Target, 5-carboxymethyl-2-hydroxymuconate delta-isomerase from Pseudomonadota: MPHFITECTDNIRQQAQLPALFAQVSLLLAGSGLFPLGGIRSRAHWIDTWQMADGRHEYAFVHMTLKIGHGRTPDQLQPVMNDLFALIKTHFAPLMAERYLALSLAVEELPEVLNFKQNNVHALFRKD

Starting binder, a nanobody (VHH): ELQLVESGGGLVQAGGSLTVSCAASGRVSRLLVTAWSRQAPGKERELVAGISSEGNIFYADTVKGRFTISRDNAKNTLYLQMNSLKPEDTAMYYCAALAYPASDKSAPVEYWGQGTQVTVSG

Co-folded model of the target and the binder:
Amino acid sequence: MPHFITECTDNIRQQAQLPALFAQVSLLLAGSGLFPLGGIRSRAHWIDTWQMADGRHEYAFVHMTLKIGHGRTPDQLQPVMNDLFALIKTHFAPLMAERYLALSLAVEELPEVLNFKQNNVHALFRKD
Amino acid sequence: ELQLVESGGGLVQAGGSLTVSCAASGRVSRLLVTAWSRQAPGKERELVAGISSEGNIFYADTVKGRFTISRDNAKNTLYLQMNSLKPEDTAMYYCAALAYPASDKSAPVEYWGQGTQVTVSG
Repeated sequence: MPHFITECTDNIRQQAQLPALFAQVSLLLAGSGLFPLGGIRSRAHWIDTWQMADGRHEYAFVHMTLKIGHGRTPDQLQPVMNDLFALIKTHFAPLMAERYLALSLAVEELPEVLNFKQNNVHALFRKD
Repeated sequence: ELQLVESGGGLVQAGGSLTVSCAASGRVSRLLVTAWSRQAPGKERELVAGISSEGNIFYADTVKGRFTISRDNAKNTLYLQMNSLKPEDTAMYYCAALAYPASDKSAPVEYWGQGTQVTVSG
């Protein structure tokens, strides 16, 4: 059920190639054994109004949040999250070489209580 | 550089079985996961099954119970045994890996094979 959320300055819309990143994120997370493939959701939010640093250059940023369900320990998560950020850095390395770019990843745990879900996407692909 | 070569695709009747193979050559400093993806004409590529270097296995719901992924470390070969095949399983099947290269240990890289065609008739 993890949500991989990217908030991106609009000035890199064409260069960010987020669908390719999302496919790699799904592969990494599913391979970790911590997240079922059918629960992984990735999306982009493009920002058209923003300010970064002194505003004197064509700065860009990608702030990423991975929202996960309850029940995983820091020891389970840390190695996978280290690999995830390394993957993110690799994806953006060509863009980082050409412009000022800030990357950040935060991992947030959704509450165990007051967390409601209903999902029929699994049933589309499931055989009983 | 890691290279992936698929084989074993072909034509099979609905309800039949087929095994595709992915031979890996070259070196990596750390393998994270190897997987099979497929792409049907006019559709998005979808992840089908994977196995991590630690042995964690995952399947897409559409193939769970019908497909079995396995790896022979002595032969550096990834297998996908496909049983109870349906026409909707018709696709180009690609082998993929996510790994840290031998030459650059700072970041993982994705590797792809050229694909092998599986066609299910009937």

The site is mostly helical. The nanobody's CDR2 and framework lie against target residues L27, A30 to G33, and L37, with a further framework contact at target F125. CDR1 meets target L27 and D83, while CDR3 reaches target Q24, L28, D83, A86, L87 and T90. Numbering is sequential along each chain and follows no antibody scheme. All structures and binding effects here are computed rather than measured, and may be mistaken.

## Step 1: Y100H

In which direction does Y100H push binding? Nowhere; predicted binding stays about where it is.

Y100, in the binder's CDR3, hydrogen-bonds to target D83, and histidine keeps that bond. Elsewhere, binder V33 gains contact with target G31, and binder L98 with target L27. One polar ring seems able to stand in for the other, but with no clear gain, the starting design remains the current lead.

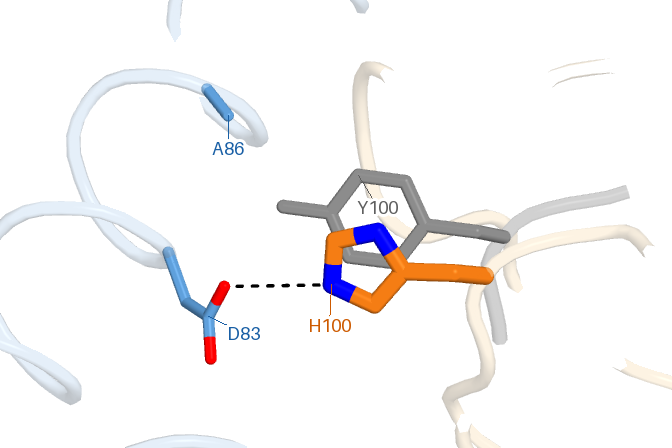
Y100H beside target D83 and A86, with the old side chain in gray, the new one in orange and target residues in blue. Dashes in these pictures mark polar contacts in a single prediction; the text follows the consensus of the predictions, so the two can differ.

## Step 2: Y100M

The Y100M variant and the current lead bind about equally: true or false? False; the variant is predicted to bind far worse.

Methionine has neither a ring nor a side-chain donor to replace the hydrogen bond to target D83. That may explain the loss, but the variant cannot be placed reliably on the target, so its contacts are unknown. Y100 stays.

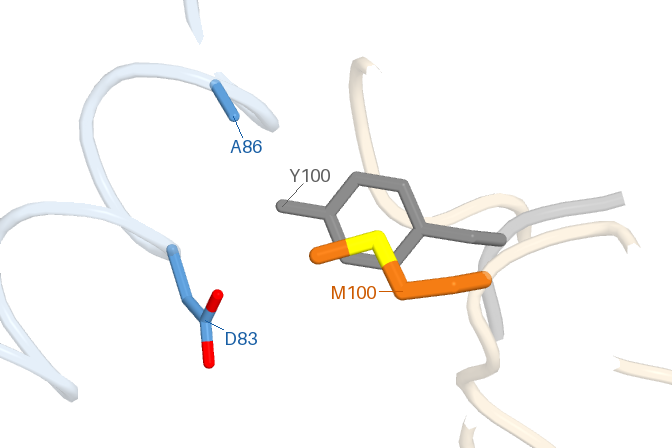
Y100M with target D83 and A86.

## Step 3: Y100E

Is Y100E worth making? Probably not; binding is predicted to fall sharply.

Glutamate would put a negative charge where tyrosine bonds to the acidic target D83. Repulsion is a plausible cause, though again there is no dependable model of the complex to confirm it. The edit is dropped.

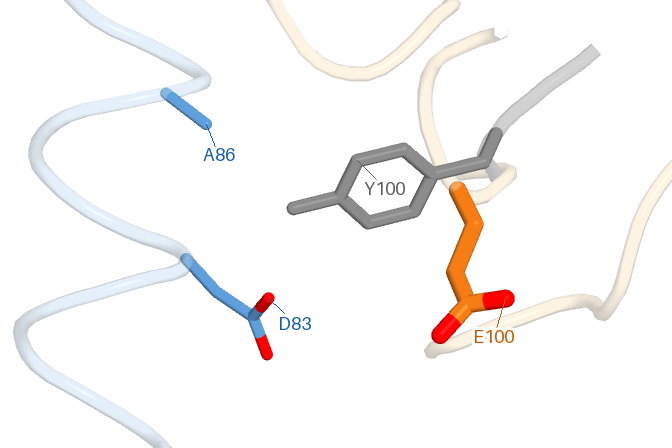
Y100E laid onto the earlier design's pose, with target D83 and A86.

## Step 4: E110L

Which way does E110L move binding? Upward, and by a large predicted margin.

In CDR3, E110 both hydrogen-bonds to target Q24 and rests against it. Leucine gives up the bond but keeps the packing, and binder L98 gains contact with target L87. Burying a charge means stripping away its water, a cost the hydrogen bond may not repay, so a nonpolar side chain plausibly fits better. E110L joins the current lead.

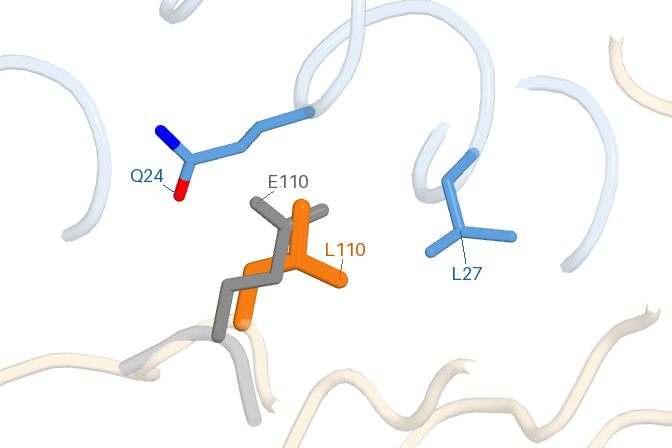
E110L with target Q24 and L27.

## Step 5: L32I

True or false: L32I leaves binding about level with the current lead? False; the variant is predicted to bind better.

The binder's L32, in CDR1, packs against target D83. Isoleucine, the same size but branched closer to the backbone, only grazes target L28 and D83, and binder A107 loses contact with target A86. These contacts do not explain the gain. L32I is carried forward, making the current lead L32I+E110L.

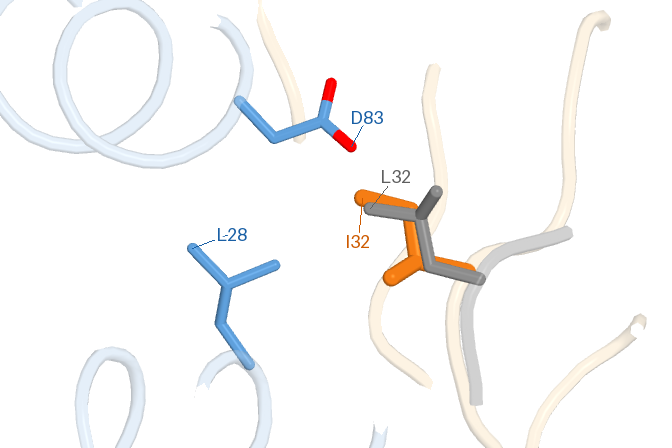
L32I with target L28 and D83.

## Step 6: F58M

Would F58M pay off? Probably not; a large drop in binding is predicted.

The ring of F58, in CDR2, spreads across target A30, G31 and L37. Methionine holds on to A30 alone. Glycine leaves a helix surface open to a flat ring, and a thin, flexible chain probably covers that surface less well, despite being hydrophobic. F58 is kept.

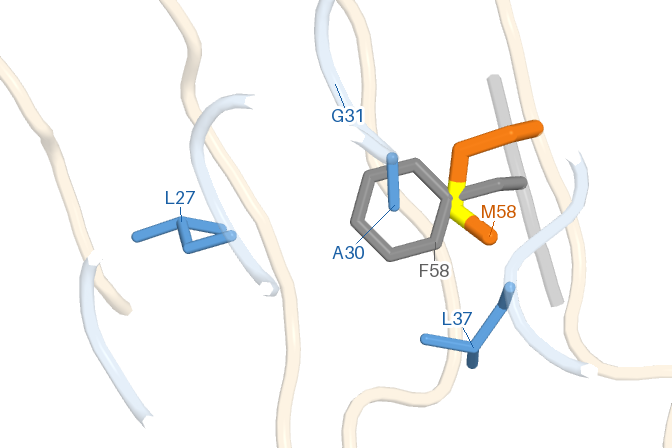
F58M with target L27, A30, G31 and L37.

## Step 7: V33I

Where does V33I send binding? Steeply downward, according to the prediction.

V33, in CDR1, sits against target L27. Isoleucine also reaches target G31, and the nanobody shifts on the site. Binder I32 gains packing with target L28, and binder D61 gains packing and a backbone hydrogen bond with target L124. However, binder N56 loses its bond to the backbone of target S32, while binder F58 and T62 part from target G31 and F125, respectively. The extra carbon may wedge CDR2 out of place, at a cost the new contacts cannot cover. V33 stays.

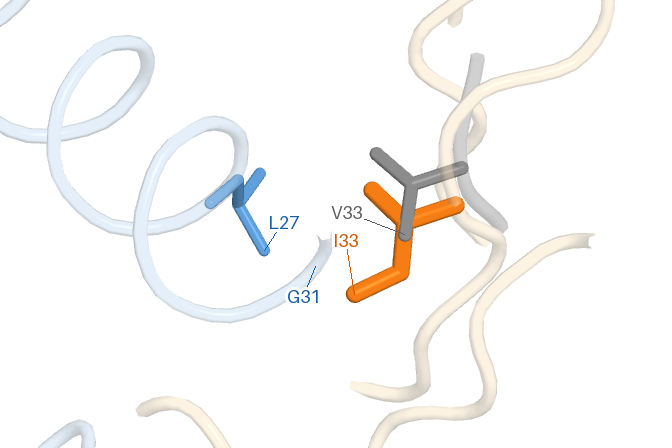
V33I with target L27 and G31.

## Step 8: P108W

Is it true that the P108W variant binds about as well as the current lead? No; its predicted binding is far weaker.

P108, in CDR3, lies on target A86 and L87. Tryptophan leaves A86 and touches target L28, D83 and L87, with a backbone hydrogen bond to target T90. Meanwhile, binder Y100 loses both its bond and its packing with D83, and binder T62 loses target F125. The bulky ring appears to crowd Y100 away from its partner. The edit is set aside.

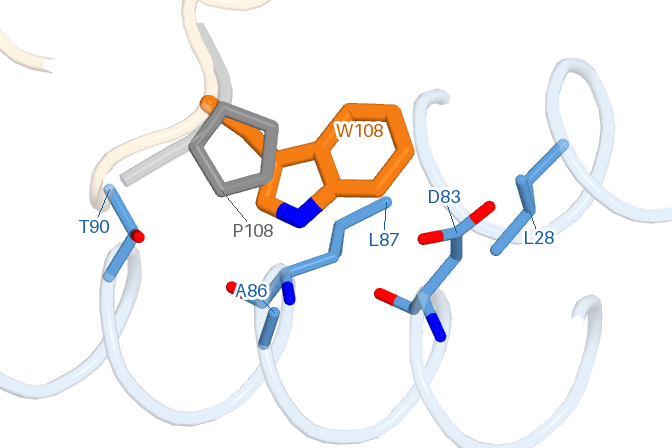
P108W with target L28, D83, A86, L87 and T90.

## Step 9: S106A

Is S106A worthwhile? Not for binding; no real change is expected.

Serine at this CDR3 position only brushes target A86 and T90, and alanine does the same. The hydroxyl seems to contribute little at the rim of the interface. The current lead is unchanged.

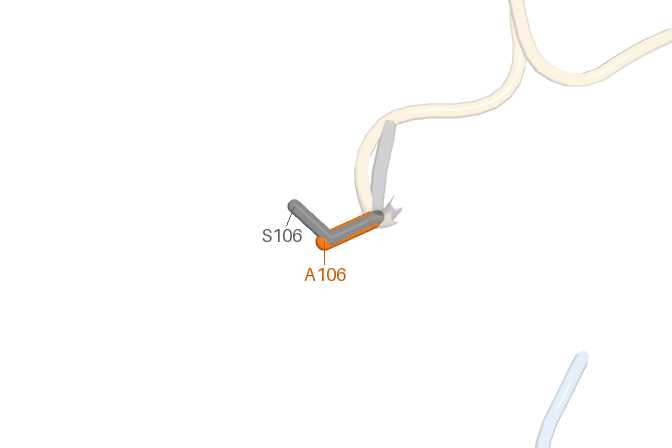
S106A, with no target residue close enough to be drawn.

## Step 10: P108V

In which direction does P108V push binding? Upward; the variant is predicted to bind better.

Valine keeps proline's contacts with target A86 and L87 and makes a backbone hydrogen bond to target T90. Binder I32 now settles against target L28 and D83, and binder L98 against target L27. The T90 bond is unlikely to be the whole reason, since the tryptophan variant and the starting design have it too. More likely, a compact side chain lets its neighbors fit closely without displacing binder Y100. The current lead becomes L32I+P108V+E110L.

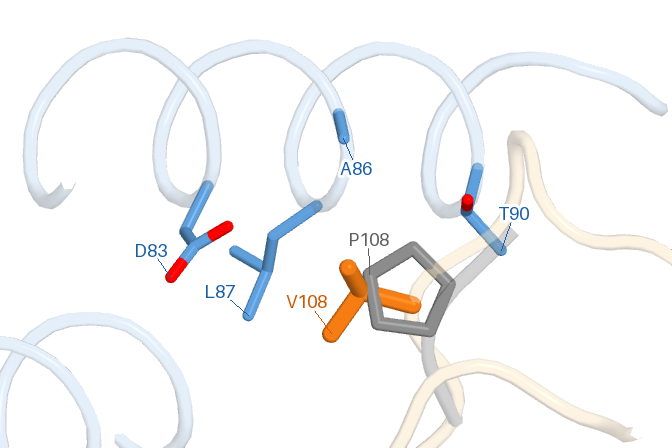
P108V with target D83, A86, L87 and T90.

## Step 11: F58D

The F58D variant roughly matches the current lead: true or false? False; its computed binding is much worse.

In the current lead, F58 covers target L27, A30, G31 and L37. Aspartate makes only glancing contact with target A30, F35, P36 and L37. Binder N56 also loses a hydrogen bond to the backbone of target G31, and binder I32 loses target L28. A short, charged side chain seems poorly suited to this nonpolar patch, and F58 stays.

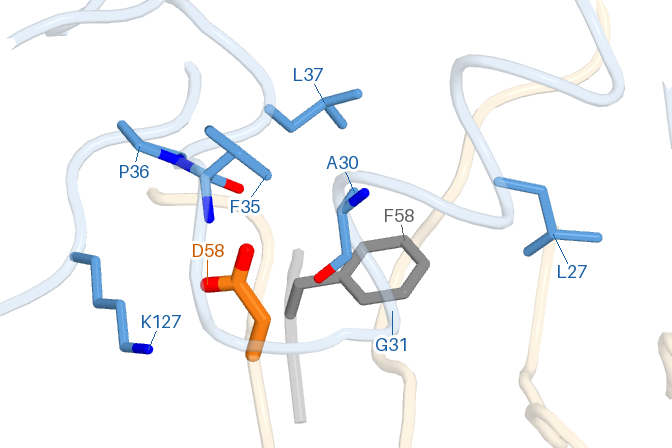
F58D with target L27, A30, G31, F35, P36, L37 and K127.

## Step 12: I32D

Is there a case for I32D? Probably not; binding is expected to fall a long way.

The binder's I32 rests on target L28 and D83. Aspartate trades that packing for a negative charge close to D83, and binder Y100 loses contact with target A86. Repulsion between the two acids, together with the lost packing, is the likely cause. I32 is retained.

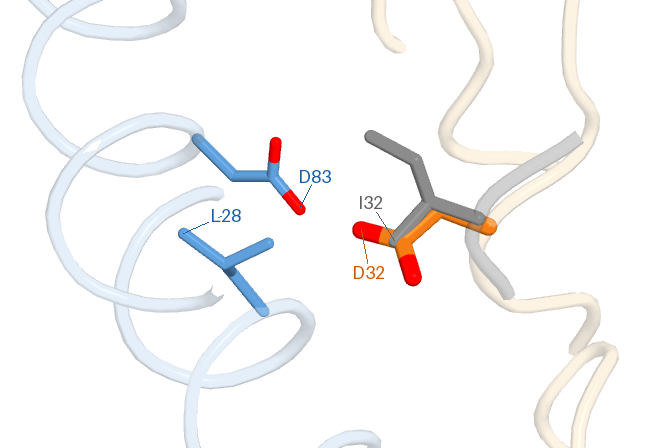
I32D with target L28 and D83.

## Step 13: L110V

Which way does L110V take binding? Neither way; the prediction is about the same.

Valine lies against target Q24 as leucine does. This suggests that the earlier gain here owes more to replacing glutamate with something nonpolar than to leucine's exact shape. The current lead keeps L110.

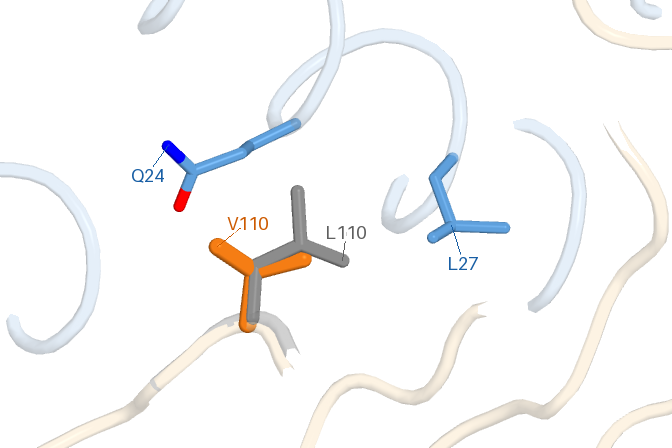
L110V with target Q24 and L27.

## Step 14: S29A

True or false: the S29A variant and the current lead bind about equally? True, as modelled.

Neither serine nor alanine at this CDR1 position makes a lasting contact with the target, which probably explains the tolerance. Binder I32 loses its contact with target L28 at no evident cost. The edit is not carried forward.

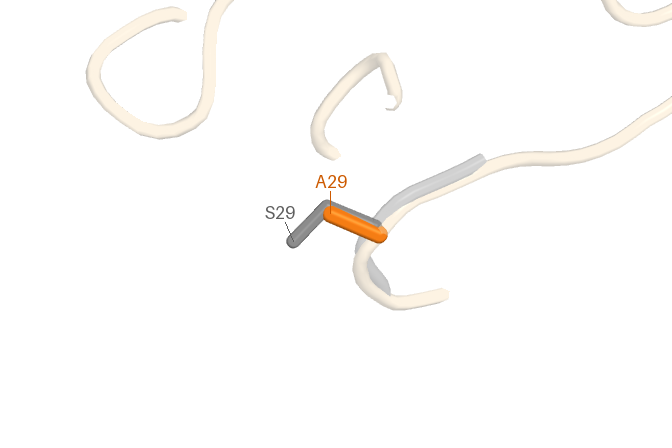
S29A, with no target residue near enough to show.

## Step 15: F58Y

Is F58Y worth a try? Probably not; predicted binding drops steeply.

Tyrosine adds only a hydroxyl, yet of phenylalanine's contacts with target L27, A30, G31 and L37, it keeps just A30. Binder I32 and A107 also lose target L28 and T90, respectively. The hydroxyl may find neither room nor a bonding partner, pushing the ring off its seat. F58 remains.

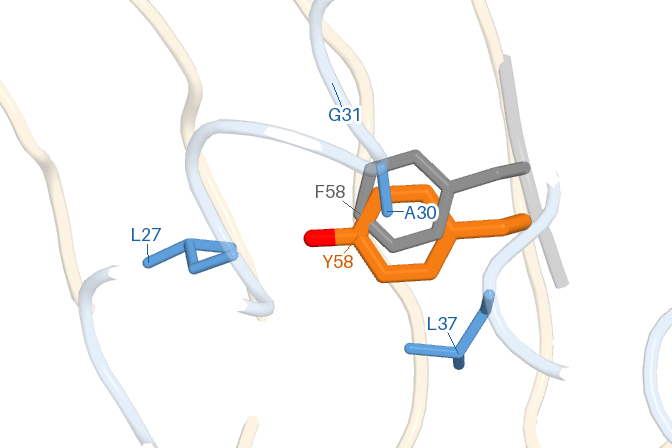
F58Y with target L27, A30, G31 and L37.

## Step 16: S106A

With V108 now nearby in CDR3, where does S106A push binding? Nowhere; it is predicted to stay put.

Both serine and alanine still only skim target A86 and T90. Binder L98 loses contact with target L27, and binder A107 with target T90, without an apparent penalty. The current lead keeps S106.

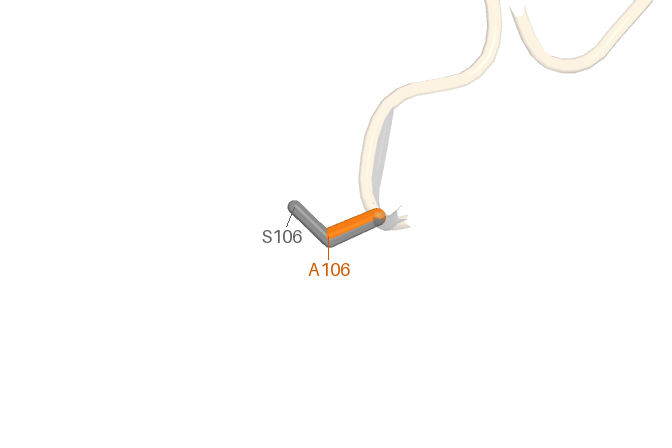
S106A, with no target residue within drawing distance.

## The overall best

Which design comes out ahead? L32I+P108V+E110L, which is predicted to bind far better than the start and has a confidently modelled interface.

Its sequence: ELQLVESGGGLVQAGGSLTVSCAASGRVSRLIVTAWSRQAPGKERELVAGISSEGNIFYADTVKGRFTISRDNAKNTLYLQMNSLKPEDTAMYYCAALAYPASDKSAVVLYWGQGTQVTVSG

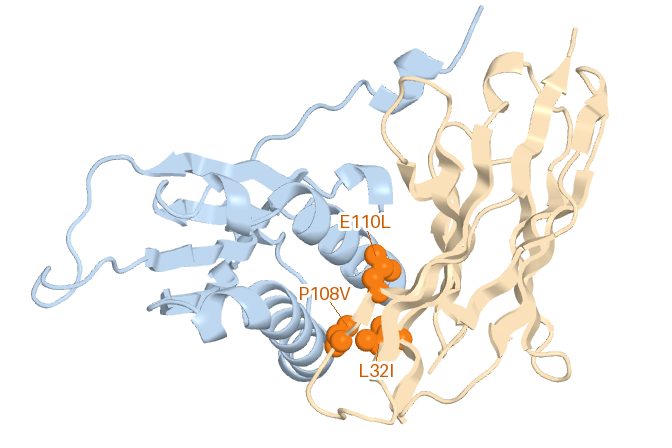
The whole final complex, with the target in pale blue, the binder in pale orange and the side chains changed by L32I+P108V+E110L as orange spheres.

## What does this target want from a binder?

The predictions favor closely fitted nonpolar side chains. Binder F58 covers target L27, A30, G31 and L37, where methionine, aspartate and even tyrosine do far worse. At binder position 108, compact valine suits target A86 and L87. At binder position 110, facing target Q24, leucine is much preferred to glutamate, and valine serves about as well.

Around target D83, the favored design has a salt bridge from binder R30, packing from I32 and a hydrogen bond from Y100, for which histidine is a comparable substitute in the starting design. Binder L47, N56, D61 and L98 also contribute modelled contacts, though they, like R30, are never varied. Binder positions 29 and 106 accept alanine without benefit.

The predictions argue against acids at binder positions 32 and 100, near target D83, and against giving up the polar ring at 100. They also disfavor isoleucine at 33 and tryptophan at 108, where added bulk makes new contacts while breaking existing ones.